The starting design is a nanobody that sits against a group of strands in the LexA repressor of Betaproteobacteria.

Target sequence: MDKIIPIKPQAPADACSGAESFALMVLGDSMLPEFSEGEIIIIEPEGLATDGAYVLAFHHEEWIFRQLRRADDAWRLCPLNPAYPEIDIADLSAVRGVIIQKAKPGRRRALKTYVA

Starting nanobody: ELQLVESGGGLVQAGGSLTVSCAASGRTSSIFLMGWSRQAPGKERELVAGISKPGLTNYADTVKGRFTISRDNAKNTLYLQMNSLKPEDTAMYYCAALTWDSGGWVIDYWGQGTQVTVSG

In silico complex, binder last:
Amino acid sequence: MDKIIPIKPQAPADACSGAESFALMVLGDSMLPEFSEGEIIIIEPEGLATDGAYVLAFHHEEWIFRQLRRADDAWRLCPLNPAYPEIDIADLSAVRGVIIQKAKPGRRRALKTYVA
Amino acid sequence: ELQLVESGGGLVQAGGSLTVSCAASGRTSSIFLMGWSRQAPGKERELVAGISKPGLTNYADTVKGRFTISRDNAKNTLYLQMNSLKPEDTAMYYCAALTWDSGGWVIDYWGQGTQVTVSG
């Protein structure tokens, strides 16, 4: 069972422009140990989804975030927590953004940047 | 300088509904994420729901399908509609807002909370 809370995207951009980056709260433990509940992830909707990137995906009517892995001619959405299943996907249509940063909880949040 | 004030808490019977609100005032333009957390007696505070600046929402598994977070940007007010309430939803409900400060840091703001009590 995916423990991350799905999000429903709003129309994030005007008709002629790309979507702005946005933040989500990490809920659940599917991406432990790298992403803990209460951390804030920054998502770039137009980020380049490559092997090893952390991505926001829409799968089976739910929003999840996972590590994207290339597997021969296909792709896989991989949780970092091995208690959750890997998901095979035929193409990147389910991928809706790339996690580019996170901020930990606290008075002054430490930032970590990821390759977009 | 940002202030958050929750309201709308109260006593409700199991199966009932309640809406709590959070009014934000002061430097509201720097808010990029808002949310609700709750803390029951003897338990750690837990995250309930979040809403991002463009309006994307997420929920803890324990409330999914029963709770709805929303925001009125014109009034700078955050809402949590709670349906099908259970005794285990009894908690102090806290509003949170996350902002960028002038140094590029993320700063958390919290309200003082509003009590929701669900009786059988």

All structures here are computed, and every verdict on binding is a prediction from the modelled interface rather than a measurement.

In CDR1, F32 rests on target A23, and L33 on target L24, M25 and I40. Framework L47 covers target M25, L27 and E37. CDR2 lies along the target from F22 to L27, while CDR3 reaches target I40, R108 and R109. This design is the current lead until a variant outranks it.

The first variant changes L to Q at position 56, where the leucine leans on target F22. Against the target, this makes for a far worse predicted binder. No reliable pose emerges, but a polar amide is plausibly a poor partner for that aromatic ring.

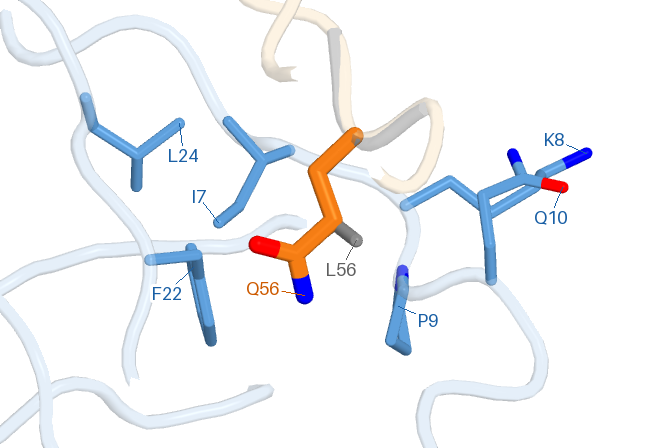
L to Q at position 56, laid onto the earlier pose near target F22 and L24, with the old side chain gray, the new one orange and target residues blue. These views use one predicted model apiece and draw its polar contacts as dashes; some don't hold up in repeat predictions, and the text doesn't count them.

Next come S to I at position 52, which grazes target F22 and A23, and L to W at position 98, which contacts target I40. Predicted affinity is far lower than the current lead's. The binder cannot be placed with confidence, and either larger side chain could be responsible.

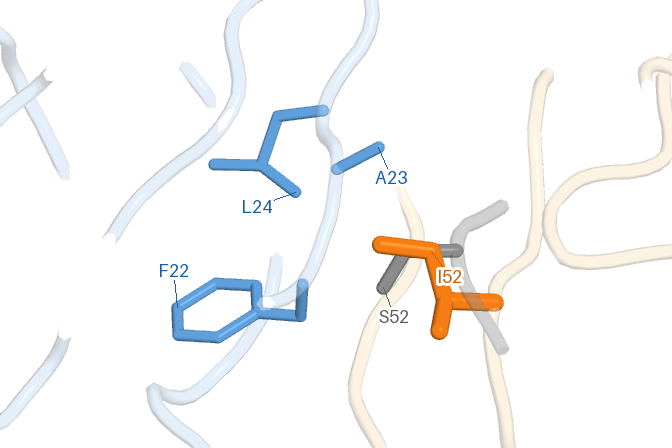
S to I at position 52, beside target F22, A23 and L24.

Another variant pairs T to I at position 57, which has no steady partner, with L to K at position 98, over target I40. This sequence is predicted to bind much more loosely. Its pose is uncertain, though burying a charge against isoleucine would probably be costly.

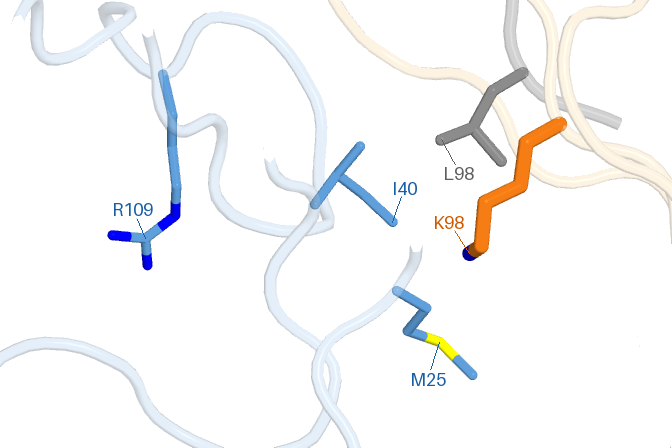
L to K at position 98, with target M25, I40 and R109.

In CDR3, W to F at position 105 replaces a ring lying against target R108 and R109. Modelled binding improves, and this variant becomes the current lead. The pose shifts and F105 meets target R107 and R108, so the smaller ring may let the loop settle differently.

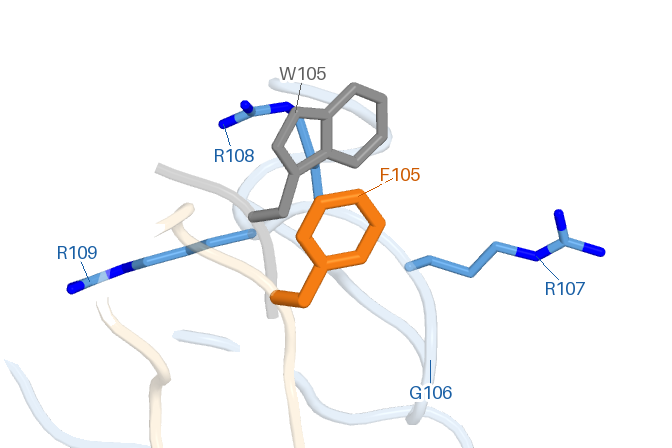
W to F at position 105, with target G106 through R109.

On this background, L to F at position 56 accompanies W to E at position 100. The leucine touches target F22 and W63, the tryptophan target I42 and R109. The pair makes for a worse predicted binder. F56 keeps both partners, while E100 forms a salt bridge with target R109 but leaves I42. The charge pair may not repay the lost nonpolar contact, or F56 may be too bulky.

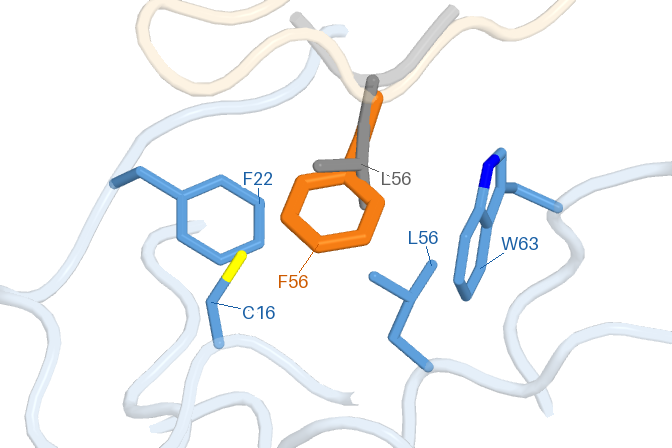
L to F at binder position 56, among target F22, L56 and W63.

Consider F to I at position 32, on target A23, with D to N at position 108, on target P105. Computed affinity is far below the current lead's. The pose moves, with I32 still on target A23 and N108 only skimming P105. Losing either the ring or the charge could matter.

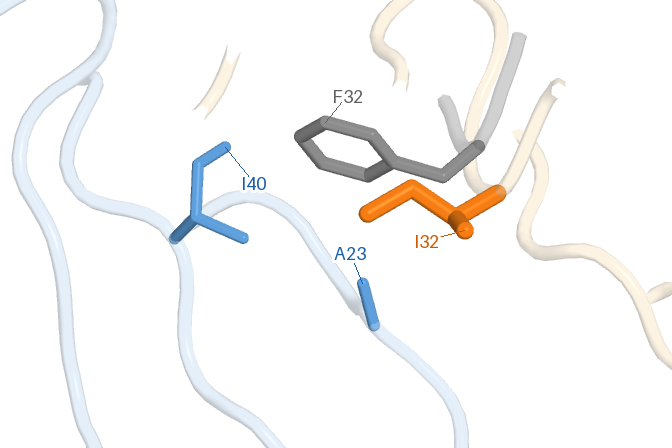
F to I at position 32, near target A23 and I40.

Now L to V at position 56 joins V to P at position 106. The leucine contacts target F22 and W63; V106 contacts target K104 and P105 and makes backbone hydrogen bonds with G106 and R107. The sequence is predicted to bind more tightly, and both mutations carry forward. V56 adds target L24, and P106 fits against target I7, A103 and P105. Elsewhere, W100 gains target K8 and P9, and D101 forms a salt bridge with target R108. Proline cannot donate a backbone hydrogen bond but may stiffen the loop usefully, although the credit cannot be divided.

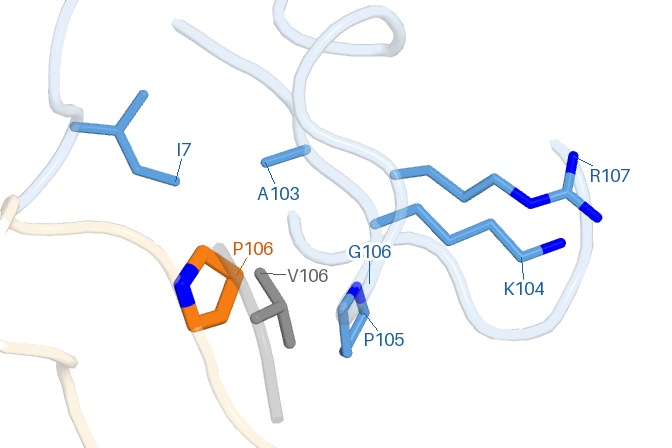
V to P at position 106, with target I7 and A103 through R107.

P to R at position 54 alters another neighbour of target F22. Predicted binding deteriorates sharply. R54 still touches that ring, so the contacts do not explain the drop; perhaps proline holds CDR2 in shape.

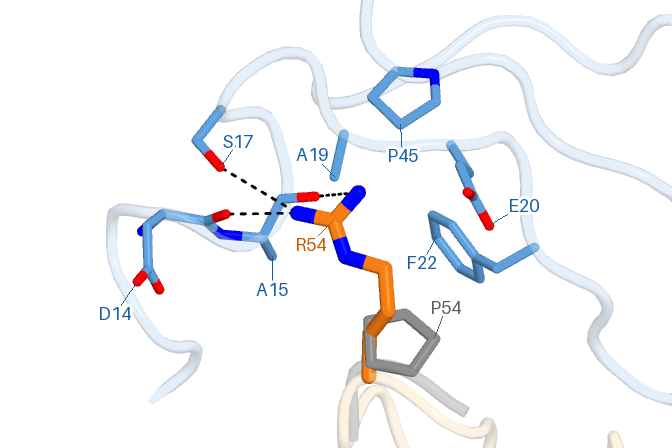
P to R at position 54, with the old binder laid onto the new pose near target E20 and F22.

P to F at position 54, again on target F22, comes with F to D at position 105, whose ring now touches target I4, P6, R108 and L111. Together they make for a worse binder in the model. F54 reaches target E20 and F22, but D105 merely brushes target R107 through R109, and binder N58 and W100 lose contacts. Nonpolar packing seems more useful here than a complementary charge.

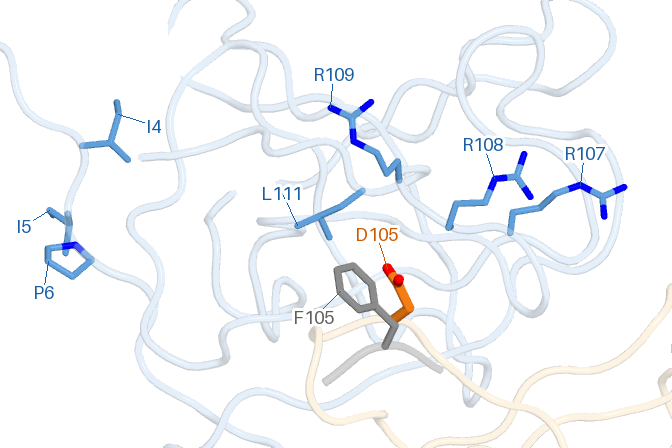
F to D at position 105, with target I4, P6, R108 and L111.

The next variant has S to T at position 52, now resting on target F22, and V to L at position 56, on target F22, L24 and W63. Its expected affinity is much lower than the current lead's, and it has no dependable pose. Since earlier leads accommodate leucine at 56, suspicion falls on the branched threonine.

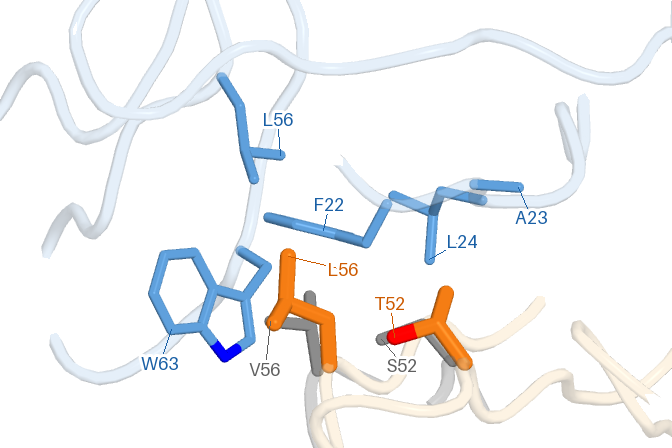
S to T at position 52 and V to L at position 56, laid onto the earlier pose near target F22, L24 and W63.

Take G to L at position 50, scarcely touching target L27, with W to Y at position 100, on target I7, K8 and P9. This sequence is modelled to bind far more loosely. Y100 keeps those partners and L50 meets target M25 and L27, yet binder L33, V56 and P106 lose target I40, L24 and A103, respectively. Added bulk at 50 may wedge the surfaces apart.

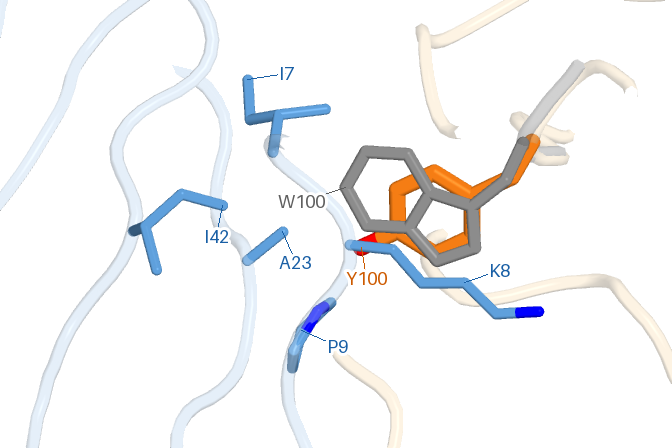
W to Y at position 100, beside target I7, K8 and P9.

P to S at position 54 and P to A at position 106 replace one proline on target F22 and another on target I7, A103 and P105. Computed binding deteriorates greatly. Both new residues hardly reach the target, W100 loses target K8 and P9, and G104 loses its backbone hydrogen bond to target I7. Greater loop flexibility is a plausible cause.

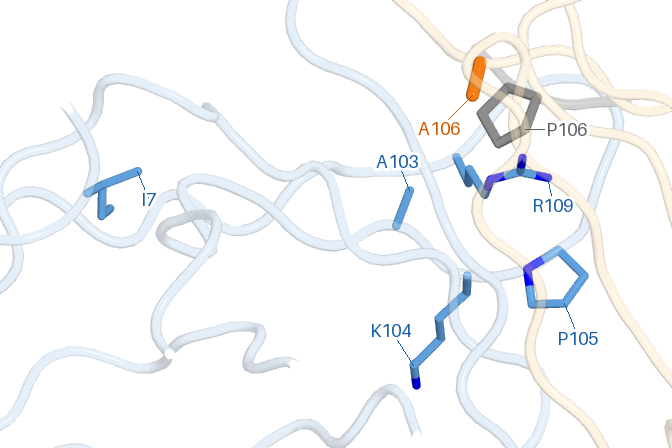
P to A at position 106, with target I7, A103 and P105.

P to D at position 54, against target F22, is combined with G to S at position 103, which grazes target P6. The result is a much worse predicted binder. D54 and S103 make only glancing contacts, while L33 loses target I40 and S52 loses target F22. A carboxylate probably suits that aromatic patch poorly.

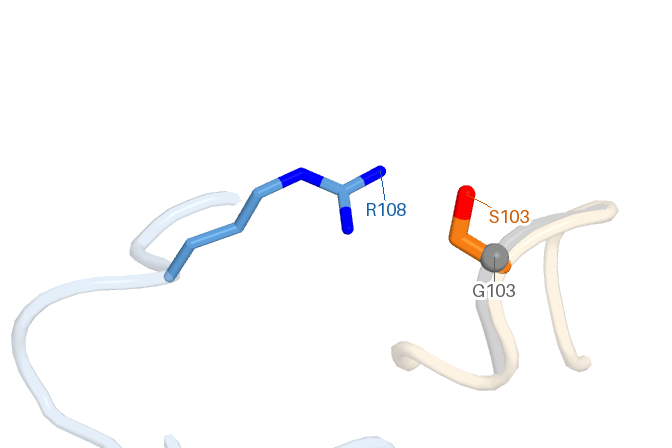
G to S at position 103, near target R108.

S to V at position 52, on target F22, is paired with N to R at position 58. The asparagine touches target L24 and L27 and hydrogen bonds to the backbone of M25. Predicted affinity falls far below the current lead's. Without a trustworthy pose, crowding at either position is only a guess.

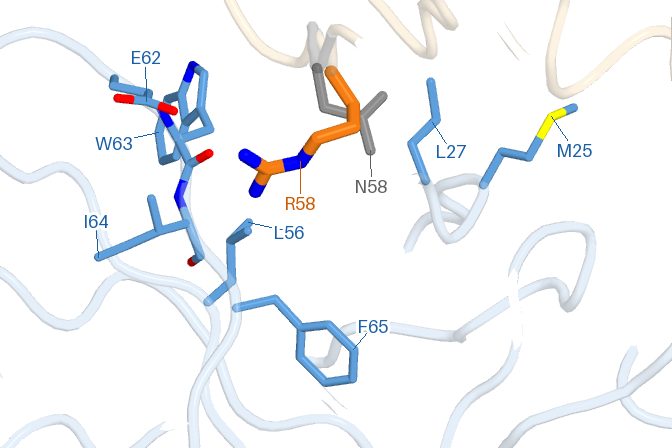
N to R at position 58, laid onto the earlier pose near target M25, L27 and E62.

Another variant carries S to D at position 52, on target F22, and G to Y at position 103, at the edge of target P6. It is expected to bind much more loosely, and its placement is unresolved. Every replacement of S52 so far shares this fate, suggesting a tight space, though none is tested alone.

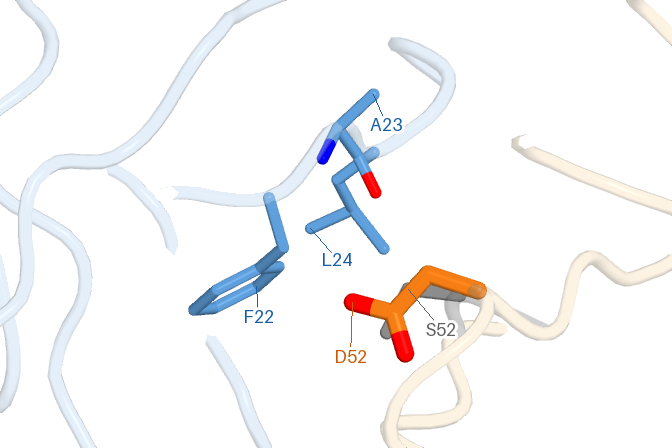
S to D at position 52, laid onto the earlier pose beside target F22, A23 and L24.

N to S at position 58 shortens the residue spanning target L24, M25 and L27. Modelled binding deteriorates. Serine keeps the hydrogen bond to target M25 but gives up both leucines, and binder L33 and S52 also lose contacts. The bond alone appears insufficient.

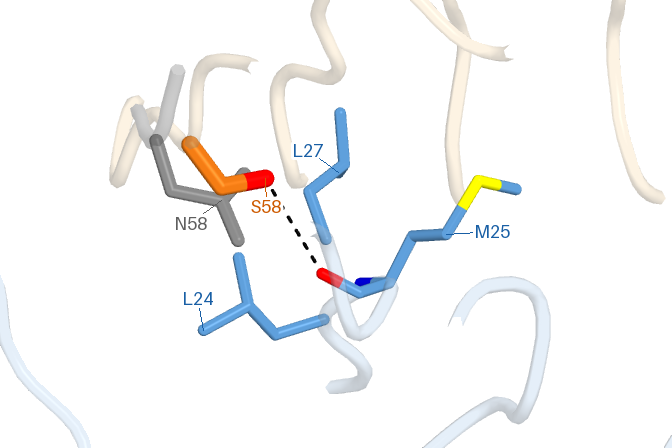
N to S at position 58, with target L24, M25 and L27.

T to A at position 57, lightly touching target W63, comes with L to Y at position 98, on target I40. These make for a better predicted binder, which becomes the current lead. A57 stays peripheral, whereas Y98 spans target M25, I40 and P105. Binder F32 and P106 also gain target I40, although G104 loses backbone hydrogen bonds to target I7 and K8, and F105 leaves target I4. The ring plausibly fills the space more completely, but A57 may contribute.

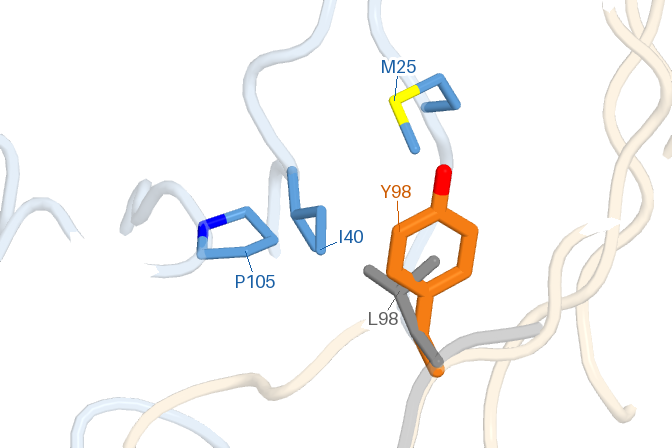
L to Y at position 98, with target M25, I40 and P105.

From there, N to Q at position 58 changes the partner of target L24, M25 and L27, and Y to M at position 98 that of target M25, I40 and P105. Computed affinity is far lower than the current lead's. M98 keeps its neighbours, but Q58 retains only target L27, without the hydrogen bond, and binder F32 and L33 leave target I40. The longer amide may misalign CDR2, outweighing contacts regained by binder G104 and F105.

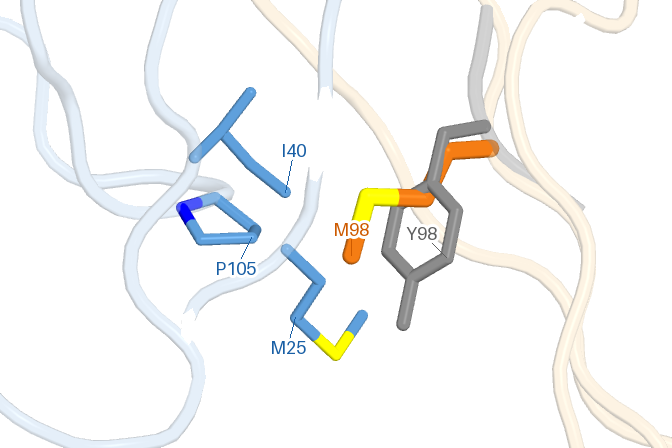
Y to M at position 98, with target M25, I40 and P105.

The best design overall carries V56, A57, Y98, F105 and P106. It is predicted to bind far better than the start, with a confidently modelled interface.

Final nanobody: ELQLVESGGGLVQAGGSLTVSCAASGRTSSIFLMGWSRQAPGKERELVAGISKPGVANYADTVKGRFTISRDNAKNTLYLQMNSLKPEDTAMYYCAAYTWDSGGFPIDYWGQGTQVTVSG

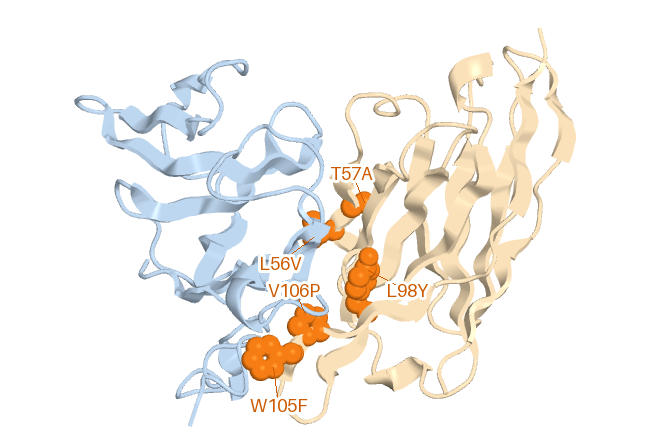
The whole final complex, with the target pale blue, the binder pale orange and side chains that differ from the start as orange spheres.

The predictions favor a binder that covers the target's nonpolar strands with closely fitted side chains. Around target F22, that means a small S52, a rigid P54 and a compact hydrophobic residue such as V56. Binder N58 seems to have the length needed both to bond to the backbone of target M25 and to touch the nearby leucines. Binder F32, L33, Y98 and P106 gather around target I40, while aromatic W100 covers target I7 and I42, and F105 covers target R108 and L111. The framework adds packing through L47 and a salt bridge from K64 to target E62, neither tested by mutation.

With the caution that most mutations come in pairs, the predictions disfavor extra bulk at binder positions 50 and 52, replacing either interface proline, resizing N58, a polar side chain at 56, and charges in place of the packing residues at 98, 100 and 105.